# Mutating a nanobody against a cytochrome c oxidase subunit

The target is a cytochrome c oxidase subunit from Pentapetalae.

Target sequence: MAEIELKTAPADFRFPTTNQTRHCFTRYIEFHRCVAAKGEESGDCGKFAKYYRSLCPGEWVEKWNEQRESGTFPGPL

Starting nanobody, numbered sequentially along the chain: EVQLVESGGGLVQPGGSLRLSCAASGRTISTDGLAWYRQAPGKGRELVAGINGRGRTKYADSVKGRFTISRDNAKNTLYLQMNSLRPEDTAVYYCAADRMAPPSSLLFDEDLMDYWGQGTLVTVSS

All structures and binding outcomes here are computed predictions, not measurements.

## Round 1: P103S and S104P

In the nanobody's CDR3, Pro103 rests against target Glu69, and Ser104 hydrogen-bonds to target Glu40. Changing them to serine and proline is predicted to diminish binding.

The model cannot place this variant reliably. Shifting a proline by one position may reshape the loop, and proline has no hydroxyl to offer Glu40. The starting design remains the running best.

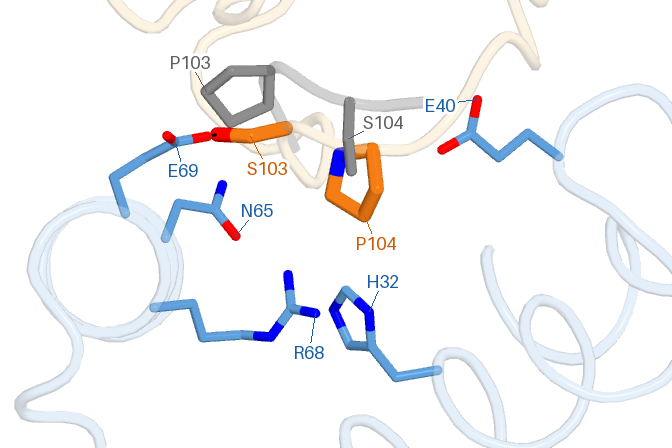
P103S and S104P near target His32, Glu40 and Glu69, with old side chains in gray, new ones in orange and target residues in blue. These views use one predicted model apiece and draw its polar contacts as dashes; the text counts only contacts that most of the models share.

## Round 2: P102L and S105M

Two CDR3 residues grow larger: Pro102, which lies against target His32, and Ser105, which grazes target Glu40. The variant comes out behind in the prediction and is dropped.

No dependable bound structure emerges. The longer side chains may crowd the interface, or the loop may miss the stiffness of proline.

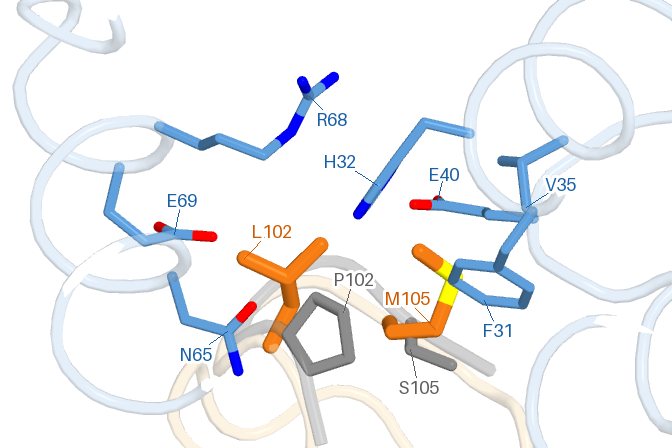
P102L and S105M beside target Phe31, His32, Val35 and Glu40.

## Round 3: T28S and G53A

Thr28 in CDR1 loses a methyl group and Gly53 in CDR2 gains one. Neither touches the target consistently. Predicted affinity is about the same, and the running best stands.

The new residues also stay off the target, which probably explains the tie. Binder Arg27 loses its salt bridge to target Glu62 at no evident cost.

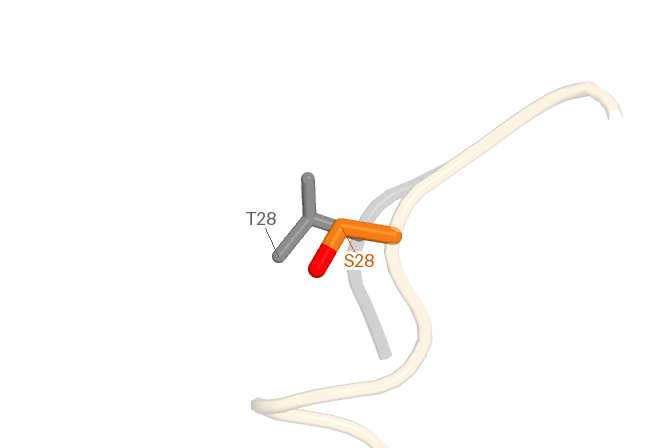
T28S, with no target residue near enough to draw.

## Round 4: K58R and S104N

Lys58 in CDR2, which only brushes target Glu41, becomes arginine. Binder Ser104, the hydrogen-bond partner of target Glu40, becomes asparagine. By the model, this variant is less likely to bind, so it is set aside.

Its placement is uncertain, and the contacts do not reveal which mutation is responsible.

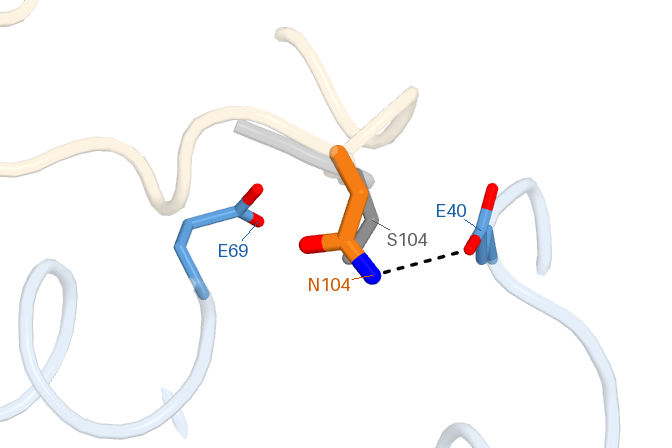
S104N with target Glu40 and Glu69.

## Round 5: P102N and L107H

Polar side chains replace two nonpolar ones in CDR3: Pro102, against target His32, and Leu107, against target Phe31 and Gly46. The pair is expected to reduce affinity sharply and is not kept.

The model settles on no clear binding arrangement. Asparagine may be a poor substitute for a rigid ring lying on histidine, though its effect cannot be separated from that of L107H.

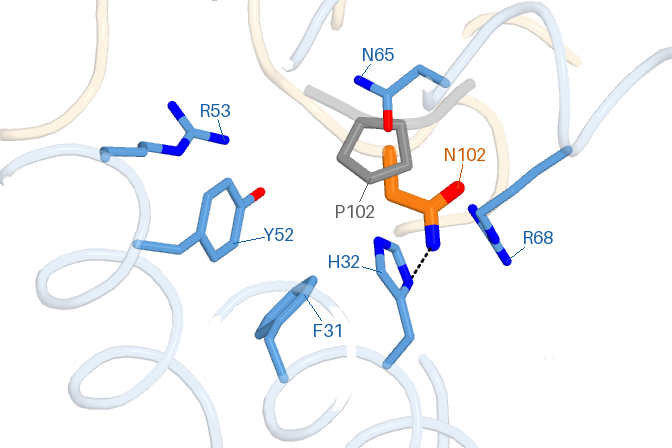
P102N among target Phe31, His32, Tyr52 and Asn65.

## Round 6: M100F and L112D

Binder Met100 nestles against target Arg53, Gly58 and Val61, while its backbone hydrogen-bonds to Arg53 and Asn65. Binder Leu112 leans on target Lys50 and Arg53. With phenylalanine at 100 and aspartate at 112, predicted affinity is much lower, and both are discarded.

The new contacts cannot be read with confidence. A rigid aromatic ring may not fit where flexible methionine does, and aspartate also gives up nonpolar surface.

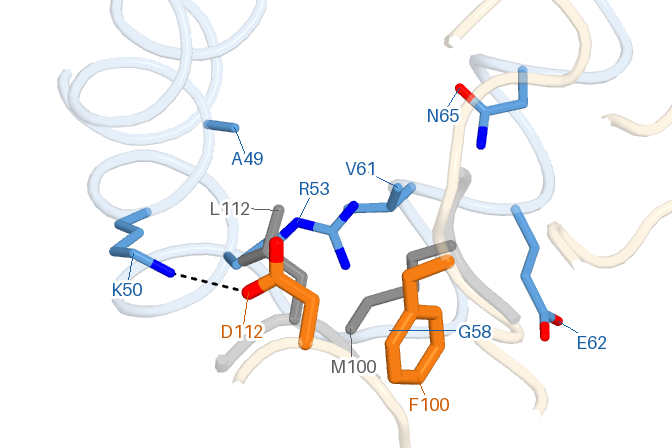
M100F and L112D with target Lys50, Arg53, Gly58 and Val61.

## Round 7: S104R and D111E

In CDR3, Ser104 hydrogen-bonds to target Glu40, and Asp111 forms a salt bridge with target Lys50. Substituting arginine and glutamate leaves the variant about level in the prediction, and neither is carried forward.

Arg104 pairs with target Glu69, Glu111 touches Lys50 without a salt bridge, and binder Leu112 picks up target Ala49. The gains and losses plausibly cancel.

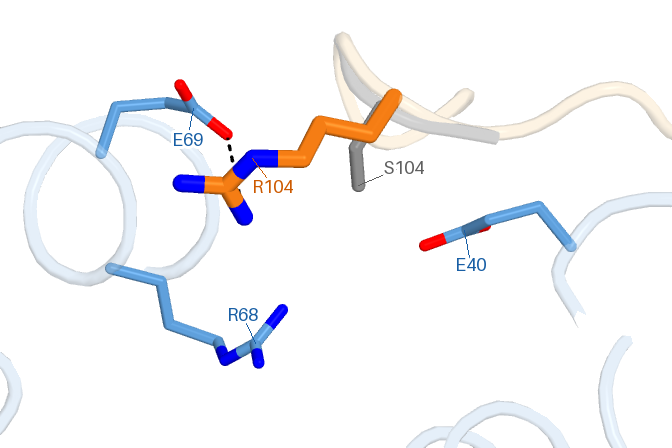
S104R near target Glu40, Arg68 and Glu69.

## Round 8: M100F and L107N

Binder Met100, seated on target Arg53, Gly58 and Val61, again becomes phenylalanine. Binder Leu107, on target Phe31 and Gly46, becomes asparagine. The combination is predicted to diminish binding, leaving the running best unchanged.

There is no trustworthy complex to inspect. M100F has now appeared in two setbacks, which casts suspicion on the ring without isolating it.

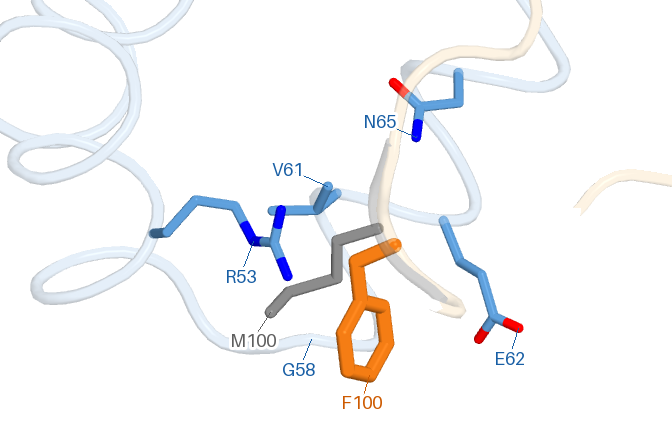
M100F surrounded by target Arg53, Gly58, Val61, Glu62 and Asn65.

## Round 9: S105V and D111N

Binder Ser105, in slight contact with target Glu40, becomes valine. Binder Asp111, paired with target Lys50, becomes asparagine. The variant comes out behind in the prediction and is dropped.

Its bound geometry is unresolved. A neutral amide would attract lysine less strongly, and valine's side chain cannot hydrogen-bond to glutamate, so either could contribute.

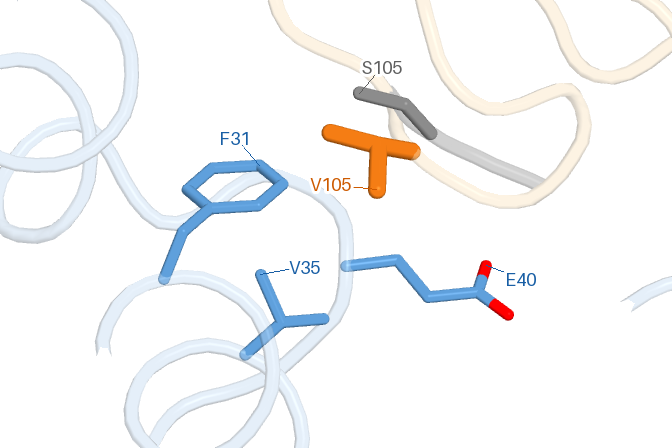
S105V near target Phe31, Val35 and Glu40.

## Round 10: D109E and L112D

In CDR3, Asp109 forms a salt bridge with target Lys50, and Leu112 lies along target Lys50 and Arg53. With glutamate and aspartate in their places, predicted affinity is essentially unchanged. The starting design stays the running best.

Asp112 touches Arg53 and forms a salt bridge with it, while binder Met100 and Pro103 gain contacts with target Tyr52 and Asn65, respectively. However, neither Glu109 nor binder Asp111 pairs with Lys50, and binder Leu106 and Leu107 let go of target Glu40 and Phe31. This looks like an even trade. Since L112D is tolerated here, M100F seems the likelier cause in round 6.

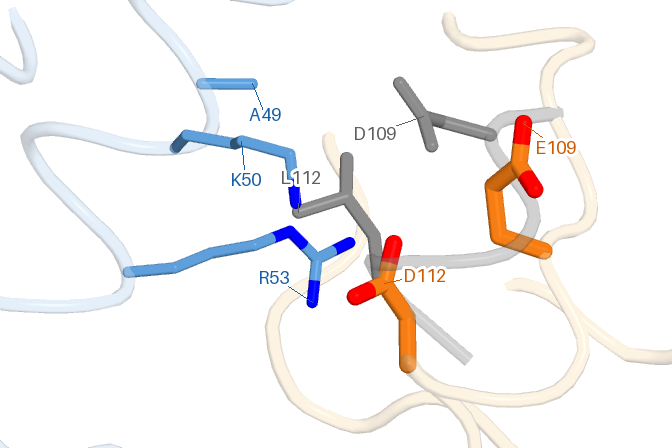
L112D and D109E with target Ala49, Lys50 and Arg53.

## Round 11: L106I and D111G

Binder Leu106, against target Glu40 and Glu41, becomes isoleucine, and binder Asp111, the partner of target Lys50, becomes glycine. These mutations are expected to reduce affinity and are not kept.

The model offers no firm placement. Glycine removes a charge and may loosen CDR3, while isoleucine's branching next to the backbone could also disturb the loop.

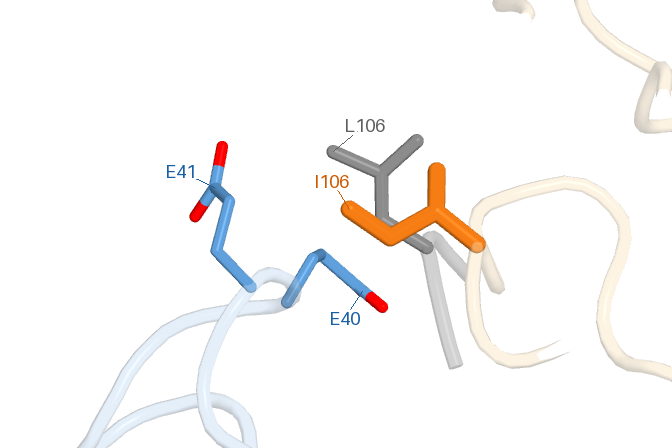
L106I beside target Glu40 and Glu41.

## Round 12: L107N and L112F

Binder Leu107, touching target Phe31 and Gly46, becomes asparagine. Binder Leu112, touching target Lys50 and Arg53, becomes phenylalanine. The variant comes out ahead in the prediction and becomes the running best.

Phe112 covers target Ala49 as well as Lys50 and Arg53, and binder Pro103 gains target Asn65. Asn107 makes no lasting contact, binder Leu106 leaves target Glu40 and Glu41, and binder Asp109 loses its salt bridge. The broad ring probably suits the long hydrocarbon stems of lysine and arginine well enough to outweigh these losses, although L112F is not tested alone.

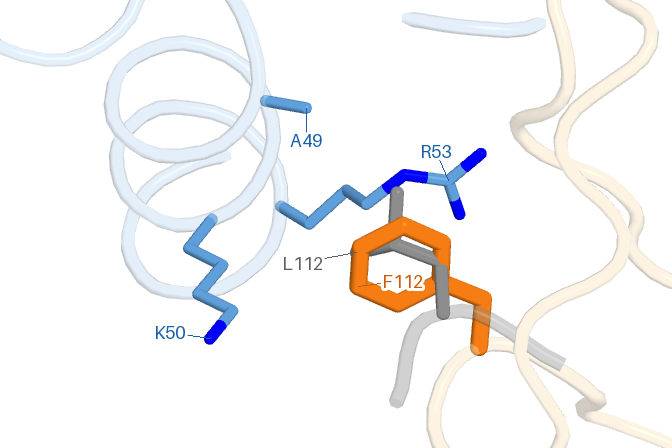
L112F with target Ala49, Lys50 and Arg53.

## Round 13: M100F and P102L

In the new running best, Met100 still sits on target Arg53, Gly58 and Val61, with backbone hydrogen bonds to target Tyr52 and Asn65. Binder Pro102 still meets target His32. With phenylalanine and leucine there, the nanobody is far less likely to bind, by the model, and both are discarded.

No convincing complex results. Each mutation has featured in an earlier setback, suggesting that this stretch of CDR3 depends on a close fit of shape.

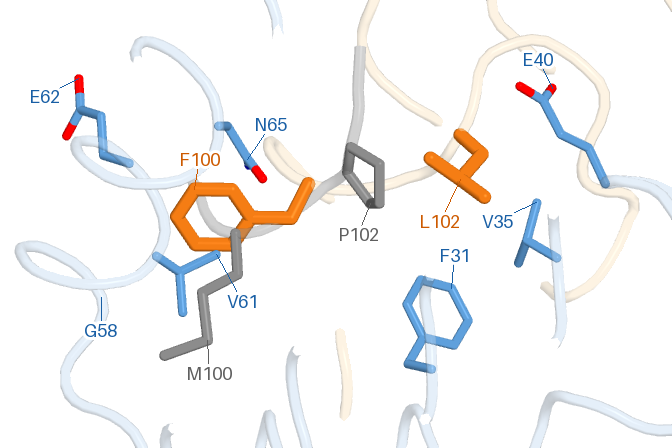
M100F and P102L near target Phe31, Val35, Gly58 and Val61.

## Round 14: I29V and D32W

In CDR1, Ile29 becomes valine and Asp32 becomes tryptophan. Neither original residue has a persistent target contact. The pair is predicted to boost binding and joins the running best.

Trp32 lies against target Glu62 and hydrogen-bonds to it, and binder Arg99 gains contact with target Glu59. Val29 stays off the target, so tryptophan is the likelier contributor. It offers a broad surface and an NH donor while removing a negative charge near an acidic stretch of target helix.

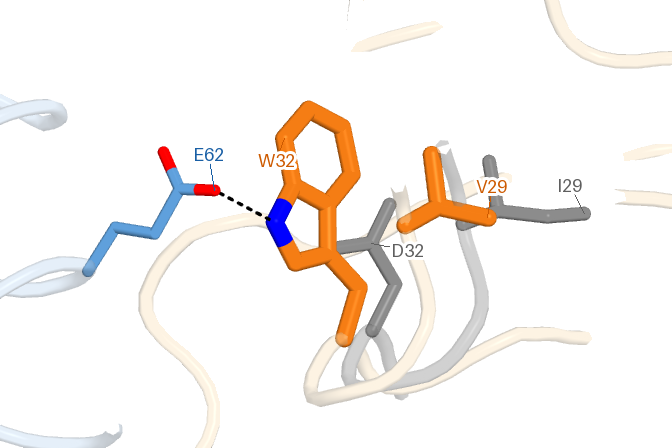
D32W and I29V with target Glu62.

## Round 15: S104N and D111E

By now, binder Ser104 only skims target Glu40, and binder Asp111 has no stable target partner. With asparagine and glutamate in their places, predicted affinity is higher, and this variant becomes the running best.

Glu111 forms a salt bridge with target Lys50, probably helped by its longer reach. Asn104 holds no regular contact, but the backbone of binder Leu106 gains a hydrogen bond to Glu40. These mutations appeared without a gain in rounds 4 and 7, so their value seems to depend on the surrounding sequence.

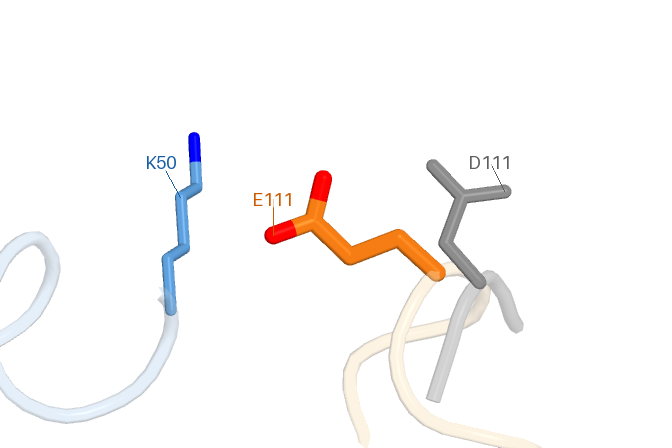
D111E beside target Lys50.

## Round 16: P102S and E111R

Binder Pro102, now against both Phe31 and His32 of the target, becomes serine. Binder Glu111, paired with target Lys50, becomes arginine. The variant falls far behind in the prediction and is dropped.

Ser102 makes only glancing contact with the two rings and their neighbors, and Arg111 puts a positive charge close to Lys50. Around target Glu40, binder Arg56 gains a salt bridge and Asn104 a hydrogen bond, while Ser105 and Leu106 lose their hydrogen bonds. Binder Met100 also reaches target Cys56. Lost packing and charge repulsion probably outweigh the new contacts.

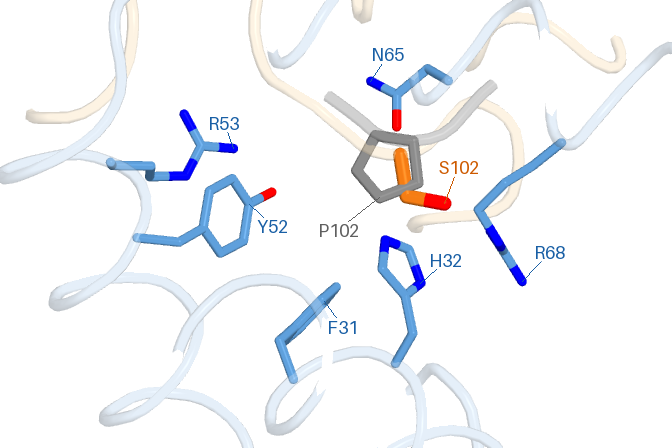
P102S among target Phe31, His32, Tyr52, Asn65 and Arg68.

## The final design and what the target wants

The best design overall comes from round 15 and carries I29V, D32W, S104N, L107N, D111E and L112F. Its predicted affinity is much higher than that of the start, and its interface is modelled with moderate confidence.

Final sequence: EVQLVESGGGLVQPGGSLRLSCAASGRTVSTWGLAWYRQAPGKGRELVAGINGRGRTKYADSVKGRFTISRDNAKNTLYLQMNSLRPEDTAVYYCAADRMAPPNSLNFDEEFMDYWGQGTLVTVSS

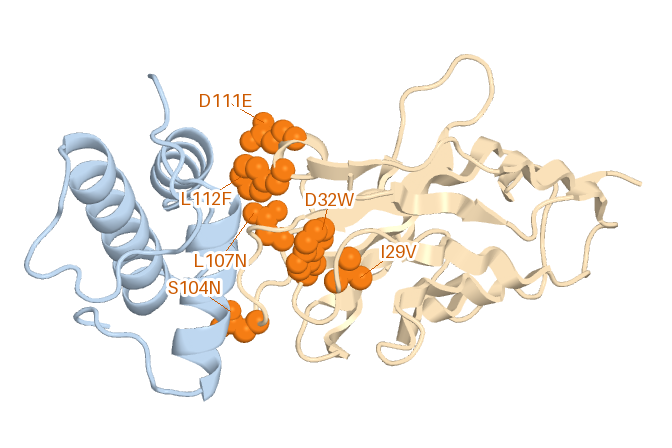
The whole final complex, with the target in pale blue, the binder in pale orange and side chains that differ from the start as orange spheres.

Because mutations came in pairs, preferences at single positions are inferences. The predictions favor a CDR3 that keeps flexible Met100 against target Arg53, Gly58 and Val61, rigid Pro102 against target Phe31 and His32, and Pro103 against target Asn65 and Glu69. Backbone hydrogen bonds tie binder Met100 and Ala101 to target Asn65, while binder Ser105 and the Leu106 backbone hydrogen-bond to target Glu40.

At the target's basic Lys50 and Arg53, the predictions favor acids that reach the charges, binder Glu111 and Asp98, together with aromatic Phe112 along the stems. At the target's acidic helix, they favor donors and positive charges: binder Trp32, Arg27 and Arg99 at target Glu62, and binder Arg54 at target Glu69. Binder positions 104 and 107 can accept asparagine in this setting.

The predictions argue against phenylalanine at binder position 100, replacing either proline, hydrophobic residues at 105, and a neutral or positive side chain at 111.